The target was a pentapeptide repeat-containing protein from Chryseobacterium.

Target sequence: MENRFNLYSAIREKSNYTAEDLPGFNETEFNNLVIRSLNLDDLISVKSRYSHVEFNGTSLYSAYFVQTSFQECIFQNVDFTKSNLNNTSFTLCSFISCSFASAEIMGAEITACSFRKCNFKDIIFCDNIIHDTQFEITDHSFSVINDNTEKNVVWLFDQKI

Starting antibody Fv, numbered sequentially along each chain: VH: EVKLVESGGDLVKPGGSLKLSCAASGFSFRFYWMSWVRQTPDKRLEWVATIEFNSDETYYPDSVKGRFTISRDNAKNTLYLQIDSLKSEDTAIYFCARERVSSPMEYWGQGTSVTVSS VL: DIVMTQSPATLSVTPGDRVSLSCRASQTIGKYLHWYQQKSHESPRLLIKFVNHLESGIPSRFSGSGSGSDFTLSINSVEPEDVGVYYCQNNKDDRYTFGGGTKLEIK

Folding the sequences together gives this model.
């Protein structure tokens, strides 16, 4: 029987948690949660599944989400700086004013997602399969964005269009 | 199947108030932005309100600001539009519409008719 | 507010014709331009998003082009079911404005 971390208990305590202080998020399912204003820097959540989860004003700096799936999730004002999102799956997700600066997204599947006013500075974004997705990017300087398979994908780069 | 059903349209007098509803089904309502767009008798389309996921942000054109209030109840999958101080130019068919962030209005309801007349 | 101007107001065509509908924005809107079709007694239906990306289920005879402030919707072979009013719409900066529409008729 696998342990499950109770995220809404952490939210209710309103404590400043780090990944070192919390039970592991690995191989776990999270459903119908709202996570606000938490510091989850260095979080390790691999092979997990998030469904109908909202992250709002939350730091995921240097977090590690390898092989994790997200379905119908909202990320608003989330810091993914230096995070590893390799081999993830995003379906029907929205990212609003998020930073992916220096993040890695390789081998991901991204379907029916929206990225609005997101920062892609120094991102490594390669070898992804992307369908029906819009990217509105505020900064893509020094990014490596190549070798992606795209169908019905829109790229809107701020200040250059 | 995605469905948006508006209700609450009526014949009302100038200066009155009206509250429109939009019942949503067939999708995860909470995870979409929602809008109201009206169509006046001359067939012009006019956007009148947009609301984000949790009612944290609302947007209105200047023409209706202060008189129109958009709201949502995510537990009931219902969108609302409160219209105060009704004017004859508010006569229109009011549609609710679903949108994804950074996307236009991808699904529209069938509309509800509002007539403002003395 | 950004004013969207469509021309012509009415376009009468024969089935099989290639047609083009114009939309002009009062200032540059980049790629934040979308097209809707409204058939008689129906609600509007999204056709094309971000200038030239067809919405799922829309026939390939529809296409869009343009950039900045000047945009065109094209139908490369009009069919009788294409009768209706076509609206362009900008959504730059979370403010939405619609053009006045172009009515497409069959002769």
């Amino acid at each position: 029987m696998e342990n499950r971390f109770n995220l809404y208990s952490a939210i209710r305590e309103k404590s400043n948690y780090t990944a070192e202080d919390l039970p592991g998020f690995n191989e776990t399912e999270f459903n119908n949660l709202v996570i606000r204003s938490l510091n989850l820097d260095d979080l390790i959540s691999v092979k997990s599944r998030y469904s109908h989860v909202e992250f709002n004003g939350t730091s995921l700096y240097s977090a590690y989400f390898v092989q994790t799936s997200f379905q119908e999730c909202i990320f608003q004002n989330v810091d993914f700086t230096k995070s590893n999102l390799n081999n993830t799956s995003f379906t029907l997700c929205s990212f609003i004013s998020c930073s992916f600066a220096s993040a890695e997204i390789m081998g991901a599947e991204i379907t029916a997602c929206s990225f609005r006013k997101c920062n892609f500075k120094d991102i490594i974004f390669c070898d992804n399969i992307i369908h029906d997705t819009q990217f509105e990017i505020t900064d893509h300087s020094f990014s490596v964005i190549n070798d992606n398979t795209e169908k019905n994908v829109v790229w809107l780069f701020d200040q250059k269009i | 199947e995605v469905k948006l059903v508006e209700s609450g349209g009526d014949l009302v007098k100038p200066g009155g108030s009206l509250k429109l509803s939009c019942a949503a089904s067939g999708f995860s309502f909470r995870f979409y932005w929602m809008s109201w767009v009206r169509q006046t008798p001359d067939k012009r389309l006019e956007w009148v309100a947009t609301i984000e996921f949790n009612s944290d942000e609302t947007y209105y054109p200047d023409s209706v600001k202060g008189r129109f209030t958009i709201s949502r109840d995510n537990a009931k999958n219902t969108l609302y539009l409160q219209i105060d101080s009704l004017k004859s130019e508010d006569t229109a068919i009011y549609f609710c519409a679903r949108e994804r962030v950074s996307s236009p209005m991808e699904y529209w309801g069938q509309g509800t008719s509002v007539t403002v007349s003395s | 507010d950004i004013v969207m101007t469509q021309s012509p107001a009415t376009l009468s065509v024969t089935p099989g014709d290639r047609v083009s509908l114009s939309c002009r924005a009062s200032q540059t809107i980049g790629k934040y331009l979308h097209w809707y079709q409204q058939k008689s007694h129906e609600s509007p239906r999204l056709l094309i998003k971000f200038v030239n990306h067809l919405e799922s289920g829309i026939p390939s005879r529809f296409s869009g082009s343009g950039s900045g402030s000047d945009f065109t919707l094209s139908i490369n072979s009009v069919e009788p079911e294409d009768v209706g009013v076509y609206y362009c719409q900008n959504n730059k900066d979370d403010r939405y404005t619609f053009g006045g529409g172009t009515k497409l008729e069959i002769k």

All structures and binding effects described here were computed predictions, and none was measured.

## Step 1: VH F31→I

The replacement F31→I in CDR-H1 was predicted to be advantageous. The phenylalanine had rested against target H52, E72 and I74, whereas isoleucine kept E72 and reached L92. Its neighbours gained contacts too: VH R30 took over target H52, VH F53 met S94, and VH R100 formed a hydrogen bond to the backbone of C93. A compact, branched side chain may have let the surrounding loops settle more closely. This variant became the parent.

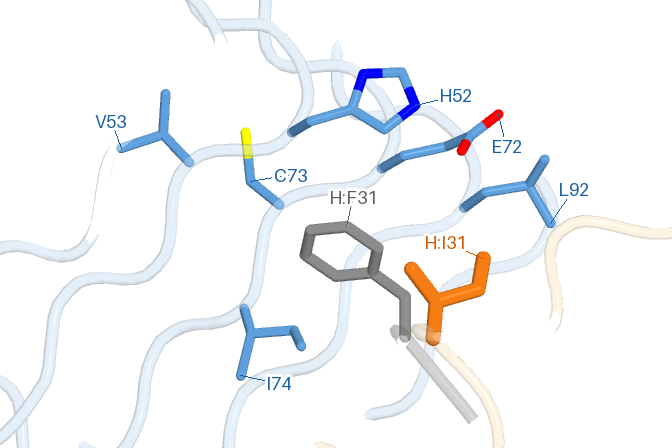
VH F31→I, with the old side chain in gray, the new one in orange and target residues, including H52, E72, I74 and L92, in blue. Dashes in these pictures mark polar contacts in a single prediction; some don't hold up in repeat predictions, and the text doesn't count them.

## Step 2: VH I31→N + W33→I

Together, these CDR-H1 replacements were predicted to be severely damaging, and the complex could no longer be modelled reliably. In the parent, VH I31 had touched target E72 and L92, while VH W33 lay against R116. Making the first polar and the second much smaller plausibly weakened both patches, although their effects could not be separated. The parent was kept.

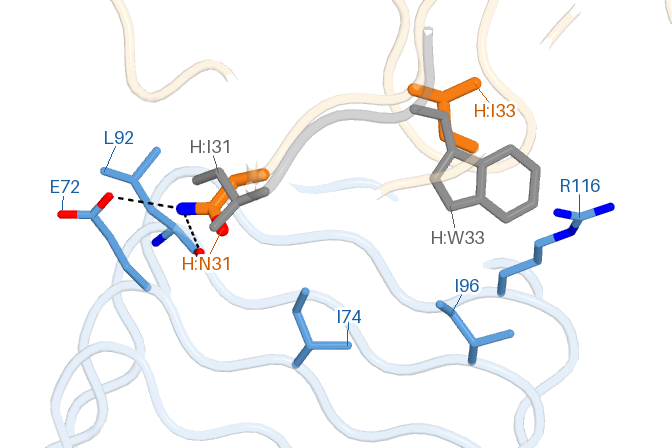
VH I31→N + W33→I, shown with target E72, I74, L92, I96 and R116.

## Step 3: VH I31→F + R100→K

Restoring phenylalanine in CDR-H1 while placing lysine in CDR-H3 was predicted to be highly damaging. VH F31 resumed its original contacts, and those gained by VH R30 and F53 disappeared. VH R100 had formed hydrogen bonds to target S94 and the backbone of C93 and A112, but lysine only grazed A112 and S114. A new hydrogen bond from VH S103 to target Q134 did not compensate.

Undoing step 1 probably explained part of the loss. The rest may have come from lysine, which retains the charge but lacks arginine's broad array of hydrogen-bond donors. Neither replacement was retained.

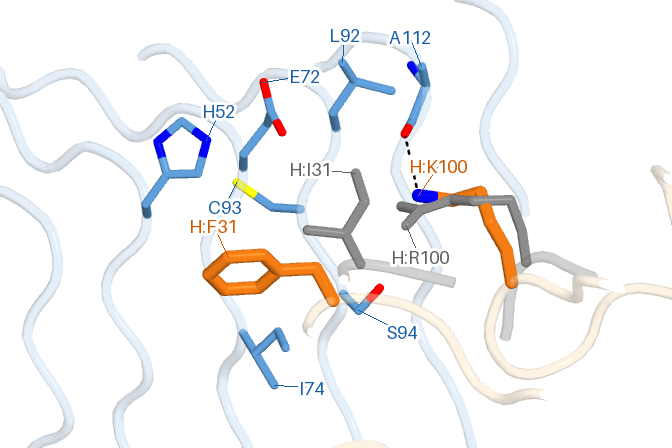
VH I31→F + R100→K, with target residues including E72, C93, S94 and A112.

## Step 4: VL F50→A

In CDR-L2, F50→A was predicted to be damaging. The ring had spanned target Q134, V154 and L156, and alanine reached only V154. A methyl group presumably covered too little of this largely nonpolar strand surface, and phenylalanine stayed.

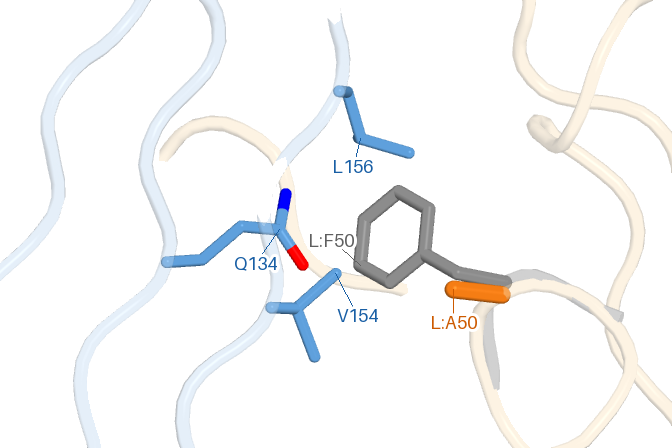
VL F50→A beside target Q134, V154 and L156.

## Step 5: VL Y32→A

The CDR-L1 replacement Y32→A was predicted to be damaging as well. Tyrosine had formed a hydrogen bond with target E136 and leaned against L156. Alanine made no lasting contact, and VL K31 also lost touch with L156. The position seemed to need a long side chain offering both a polar tip and nonpolar surface. The parent remained unchanged.

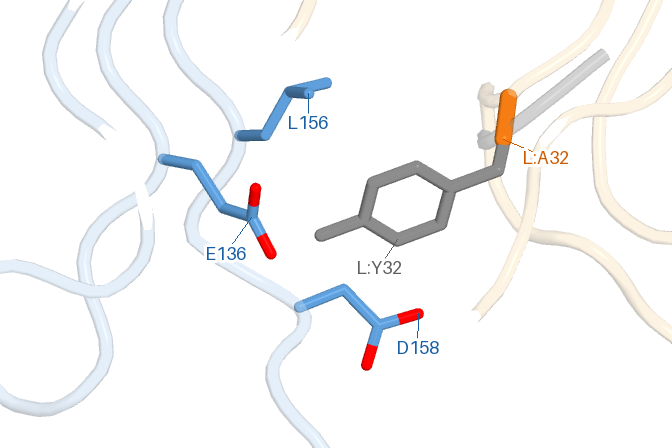
VL Y32→A, shown with target E136, L156 and D158.

## Step 6: VL H53→Q

Glutamine in place of CDR-L2 H53 was predicted to be advantageous. It preserved histidine's contact with target V154 and added a hydrogen bond to the backbone of V153, while VL K31 gained one to the backbone of W155. The flexible amide may have been better able than the ring to reach exposed main-chain groups on this strand. The variant became the new parent.

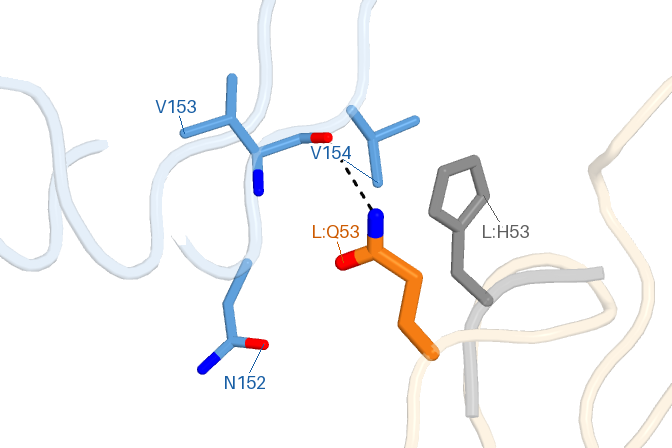
VL H53→Q next to target N152, V153 and V154.

## Step 7: VH S28→I + S103→N

This pair, in CDR-H1 and CDR-H3 respectively, was predicted to be severely damaging. In the parent, VH S28 had been hydrogen-bonded to target E72, and VH S103 to Q134. Isoleucine cannot make such a side-chain bond, and asparagine places its polar groups farther out than serine does. With no dependable model of the new complex, the loss could not be assigned to either replacement, and both were discarded.

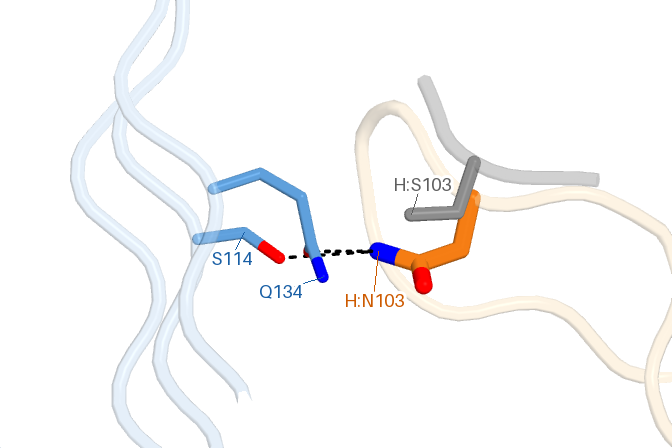
VH S103→N, one of the two replacements, with target S114 and Q134.

## Step 8: VH R30→N

On its own, R30→N in CDR-H1 was predicted to be highly damaging, leaving the binding arrangement uncertain. Arginine had lain against target H52. Asparagine is shorter and uncharged, so it may have lost both that contact and an attraction to nearby acidic target residues. The H52 contact alone hardly explained so large an effect. Arginine was kept.

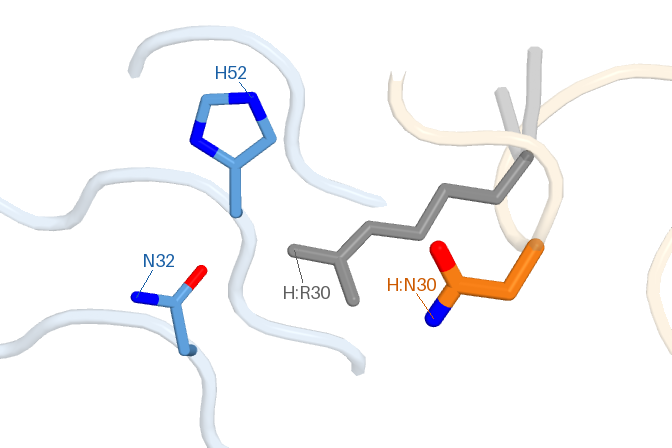
VH R30→N, shown with target N32 and H52.

## Step 9: VL G30→D

Replacing G30 in CDR-L1 with aspartate was predicted to be advantageous. Glycine had made no persistent contact, and aspartate merely brushed target L156. Next door, VL K31 gained contact with target V154 but gave up its hydrogen bond to W155. These small shifts did not clearly account for the gain, although replacing a flexible glycine might have steadied the loop. The replacement was carried forward.

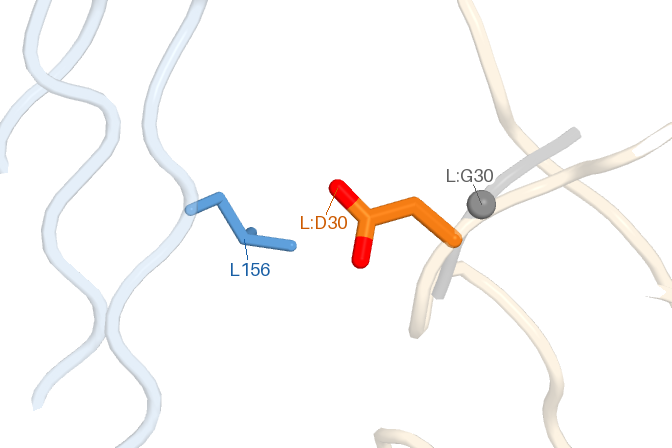
VL G30→D beside target L156.

## Step 10: VH S102→D

Aspartate at CDR-H3 position 102 was predicted to be severely damaging, and no trustworthy complex emerged. The serine had formed hydrogen bonds with both target R116 and E136. Although aspartate might have paired with the arginine, it could not donate a hydrogen bond as serine does, and it would have brought negative charge close to target E136 and D132. Repulsion was therefore a plausible cause. The parent kept its serine.

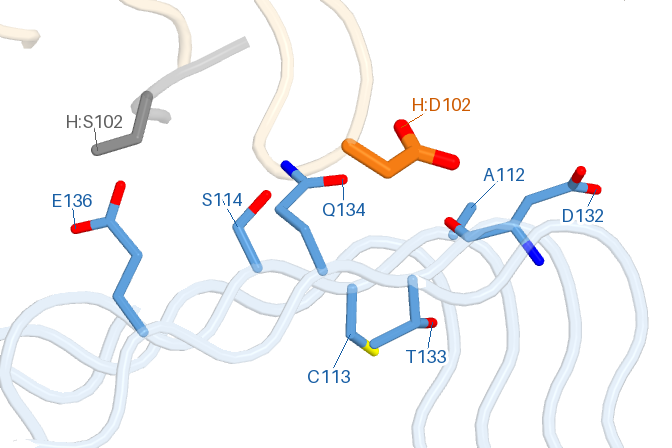
VH S102→D laid onto the parent's pose, with target residues including S114, D132, Q134 and E136.

## Step 11: VH E99→L + VL Y32→R

The combination of leucine in CDR-H3 and arginine in CDR-L1 was predicted to be advantageous. VL R32 turned tyrosine's hydrogen bond with target E136 into a salt bridge and still lay against L156, although VL K31 lost its own contact with L156. Unlike the alanine of step 5, arginine offered both length and a polar tip.

Neither glutamate nor leucine at VH 99 touched the target consistently, but removing a negative charge could have helped indirectly. Neither replacement was tested alone, so the credit belonged to the pair, and both entered the parent.

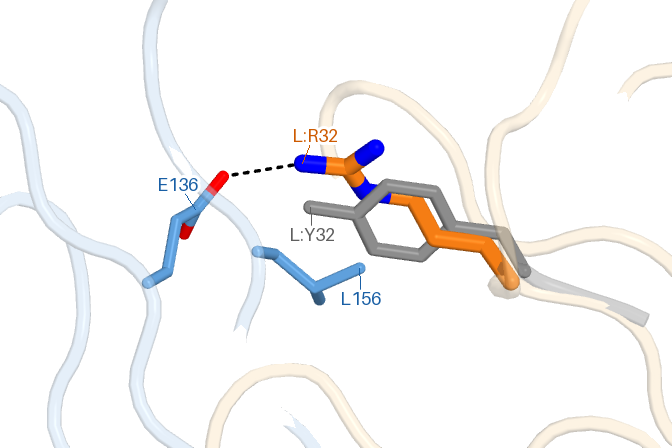
VL Y32→R, one of the two replacements, with target E136 and L156.

## Step 12: VH I31→L

Exchanging isoleucine for its isomer in CDR-H1 was predicted to be damaging. In this parent, VH I31 touched only target E72. Leucine added I74, yet the salt bridges from VH R100 and framework VL K49 to target D132 were both lost. Moving the branch point may have shifted how the whole Fv sat, so that an extra local contact came at a cost elsewhere. Isoleucine stayed.

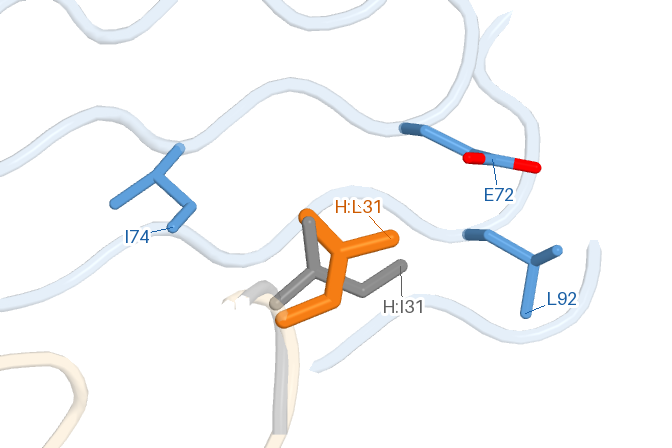
VH I31→L, shown with target E72, I74 and L92.

## Step 13: VH S28→Y

The CDR-H1 replacement S28→Y was predicted to be tolerated, with essentially no net change. Serine's hydrogen bonds to target H52 and E72 gave way to packing of the ring against the same residues. VH R30 also gained a salt bridge to target E54, and VH I31 reached I74. Gains and losses apparently balanced, suggesting that neither small size nor those hydrogen bonds were essential here. The parent was retained.

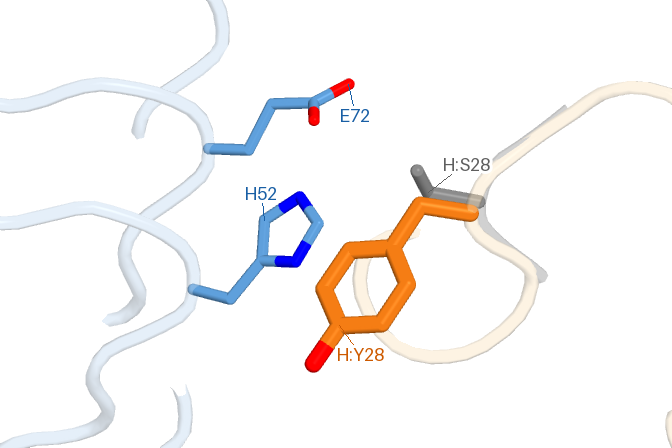
VH S28→Y beside target H52 and E72.

## Step 14: VH W33→M

Methionine in place of CDR-H1 W33 was predicted to be tolerated, leaving binding about level. It made only a glancing contact with target R116, against which tryptophan had rested. That arginine lost its hydrogen bond to VH S102 but gained a salt bridge to VH E52 and packing with VL D94, while VH S102 bonded to target E136. This rearrangement may have offset the missing ring. The replacement was not adopted.

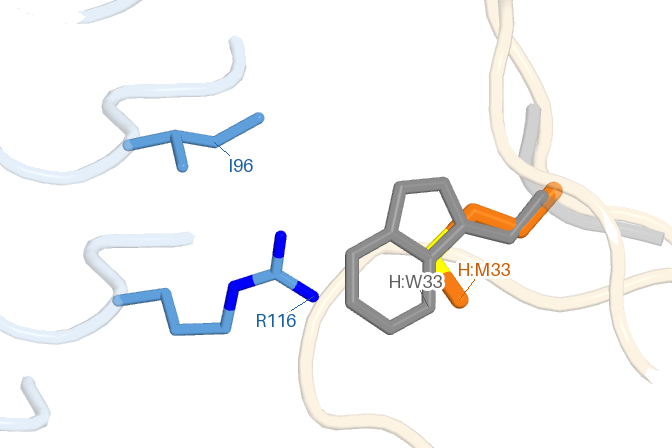
VH W33→M, shown with target I96 and R116.

## The resulting design

The best design was the parent formed in step 11, carrying VH F31→I + E99→L and VL G30→D + Y32→R + H53→Q. It was predicted to bind far better than the starting Fv, and its interface was modelled with confidence.

Final sequence: VH: EVKLVESGGDLVKPGGSLKLSCAASGFSFRIYWMSWVRQTPDKRLEWVATIEFNSDETYYPDSVKGRFTISRDNAKNTLYLQIDSLKSEDTAIYFCARLRVSSPMEYWGQGTSVTVSS VL: DIVMTQSPATLSVTPGDRVSLSCRASQTIDKRLHWYQQKSHESPRLLIKFVNQLESGIPSRFSGSGSGSDFTLSINSVEPEDVGVYYCQNNKDDRYTFGGGTKLEIK

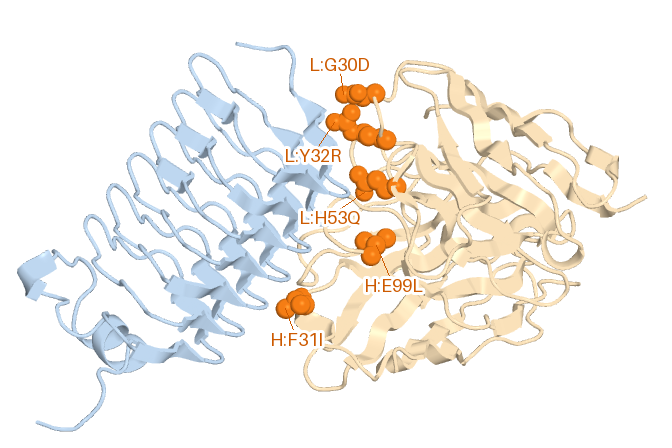
The final complex, with the target in pale blue, the binder in pale orange and the side chains that differ from the start as orange spheres.

## What the predictions favored

Around target H52 and E72, the predictions favored a long, basic arginine at VH 30 and a compact, β-branched isoleucine at VH 31, ahead of phenylalanine or leucine. VH 28 accepted serine or tyrosine. VH F53 and V101 covered the hydrophobic patch around target I96, though neither was varied.

In the centre, the favored designs kept hydrogen-bond donors in CDR-H3: VH R100 for target D132 and the A112 backbone, VH S102 near R116 and E136, and VH S103 for Q134. VL K49 and D94 supplied opposite charges to target D132 and R116, and VH 33 could meet R116 with tryptophan or methionine.

Toward target V154 and L156, the predictions favored an aromatic ring at VL 50, glutamine at VL 53 and aspartate over glycine at VL 30. VL 32 called for a long side chain reaching both E136 and L156, with arginine favored in the company of VH L99.

The changes to avoid were an acid at VH 102, asparagine at VH 30 and alanine at VL 32 or 50, along with the pairs VH I31→N + W33→I, VH I31→F + R100→K and VH S28→I + S103→N.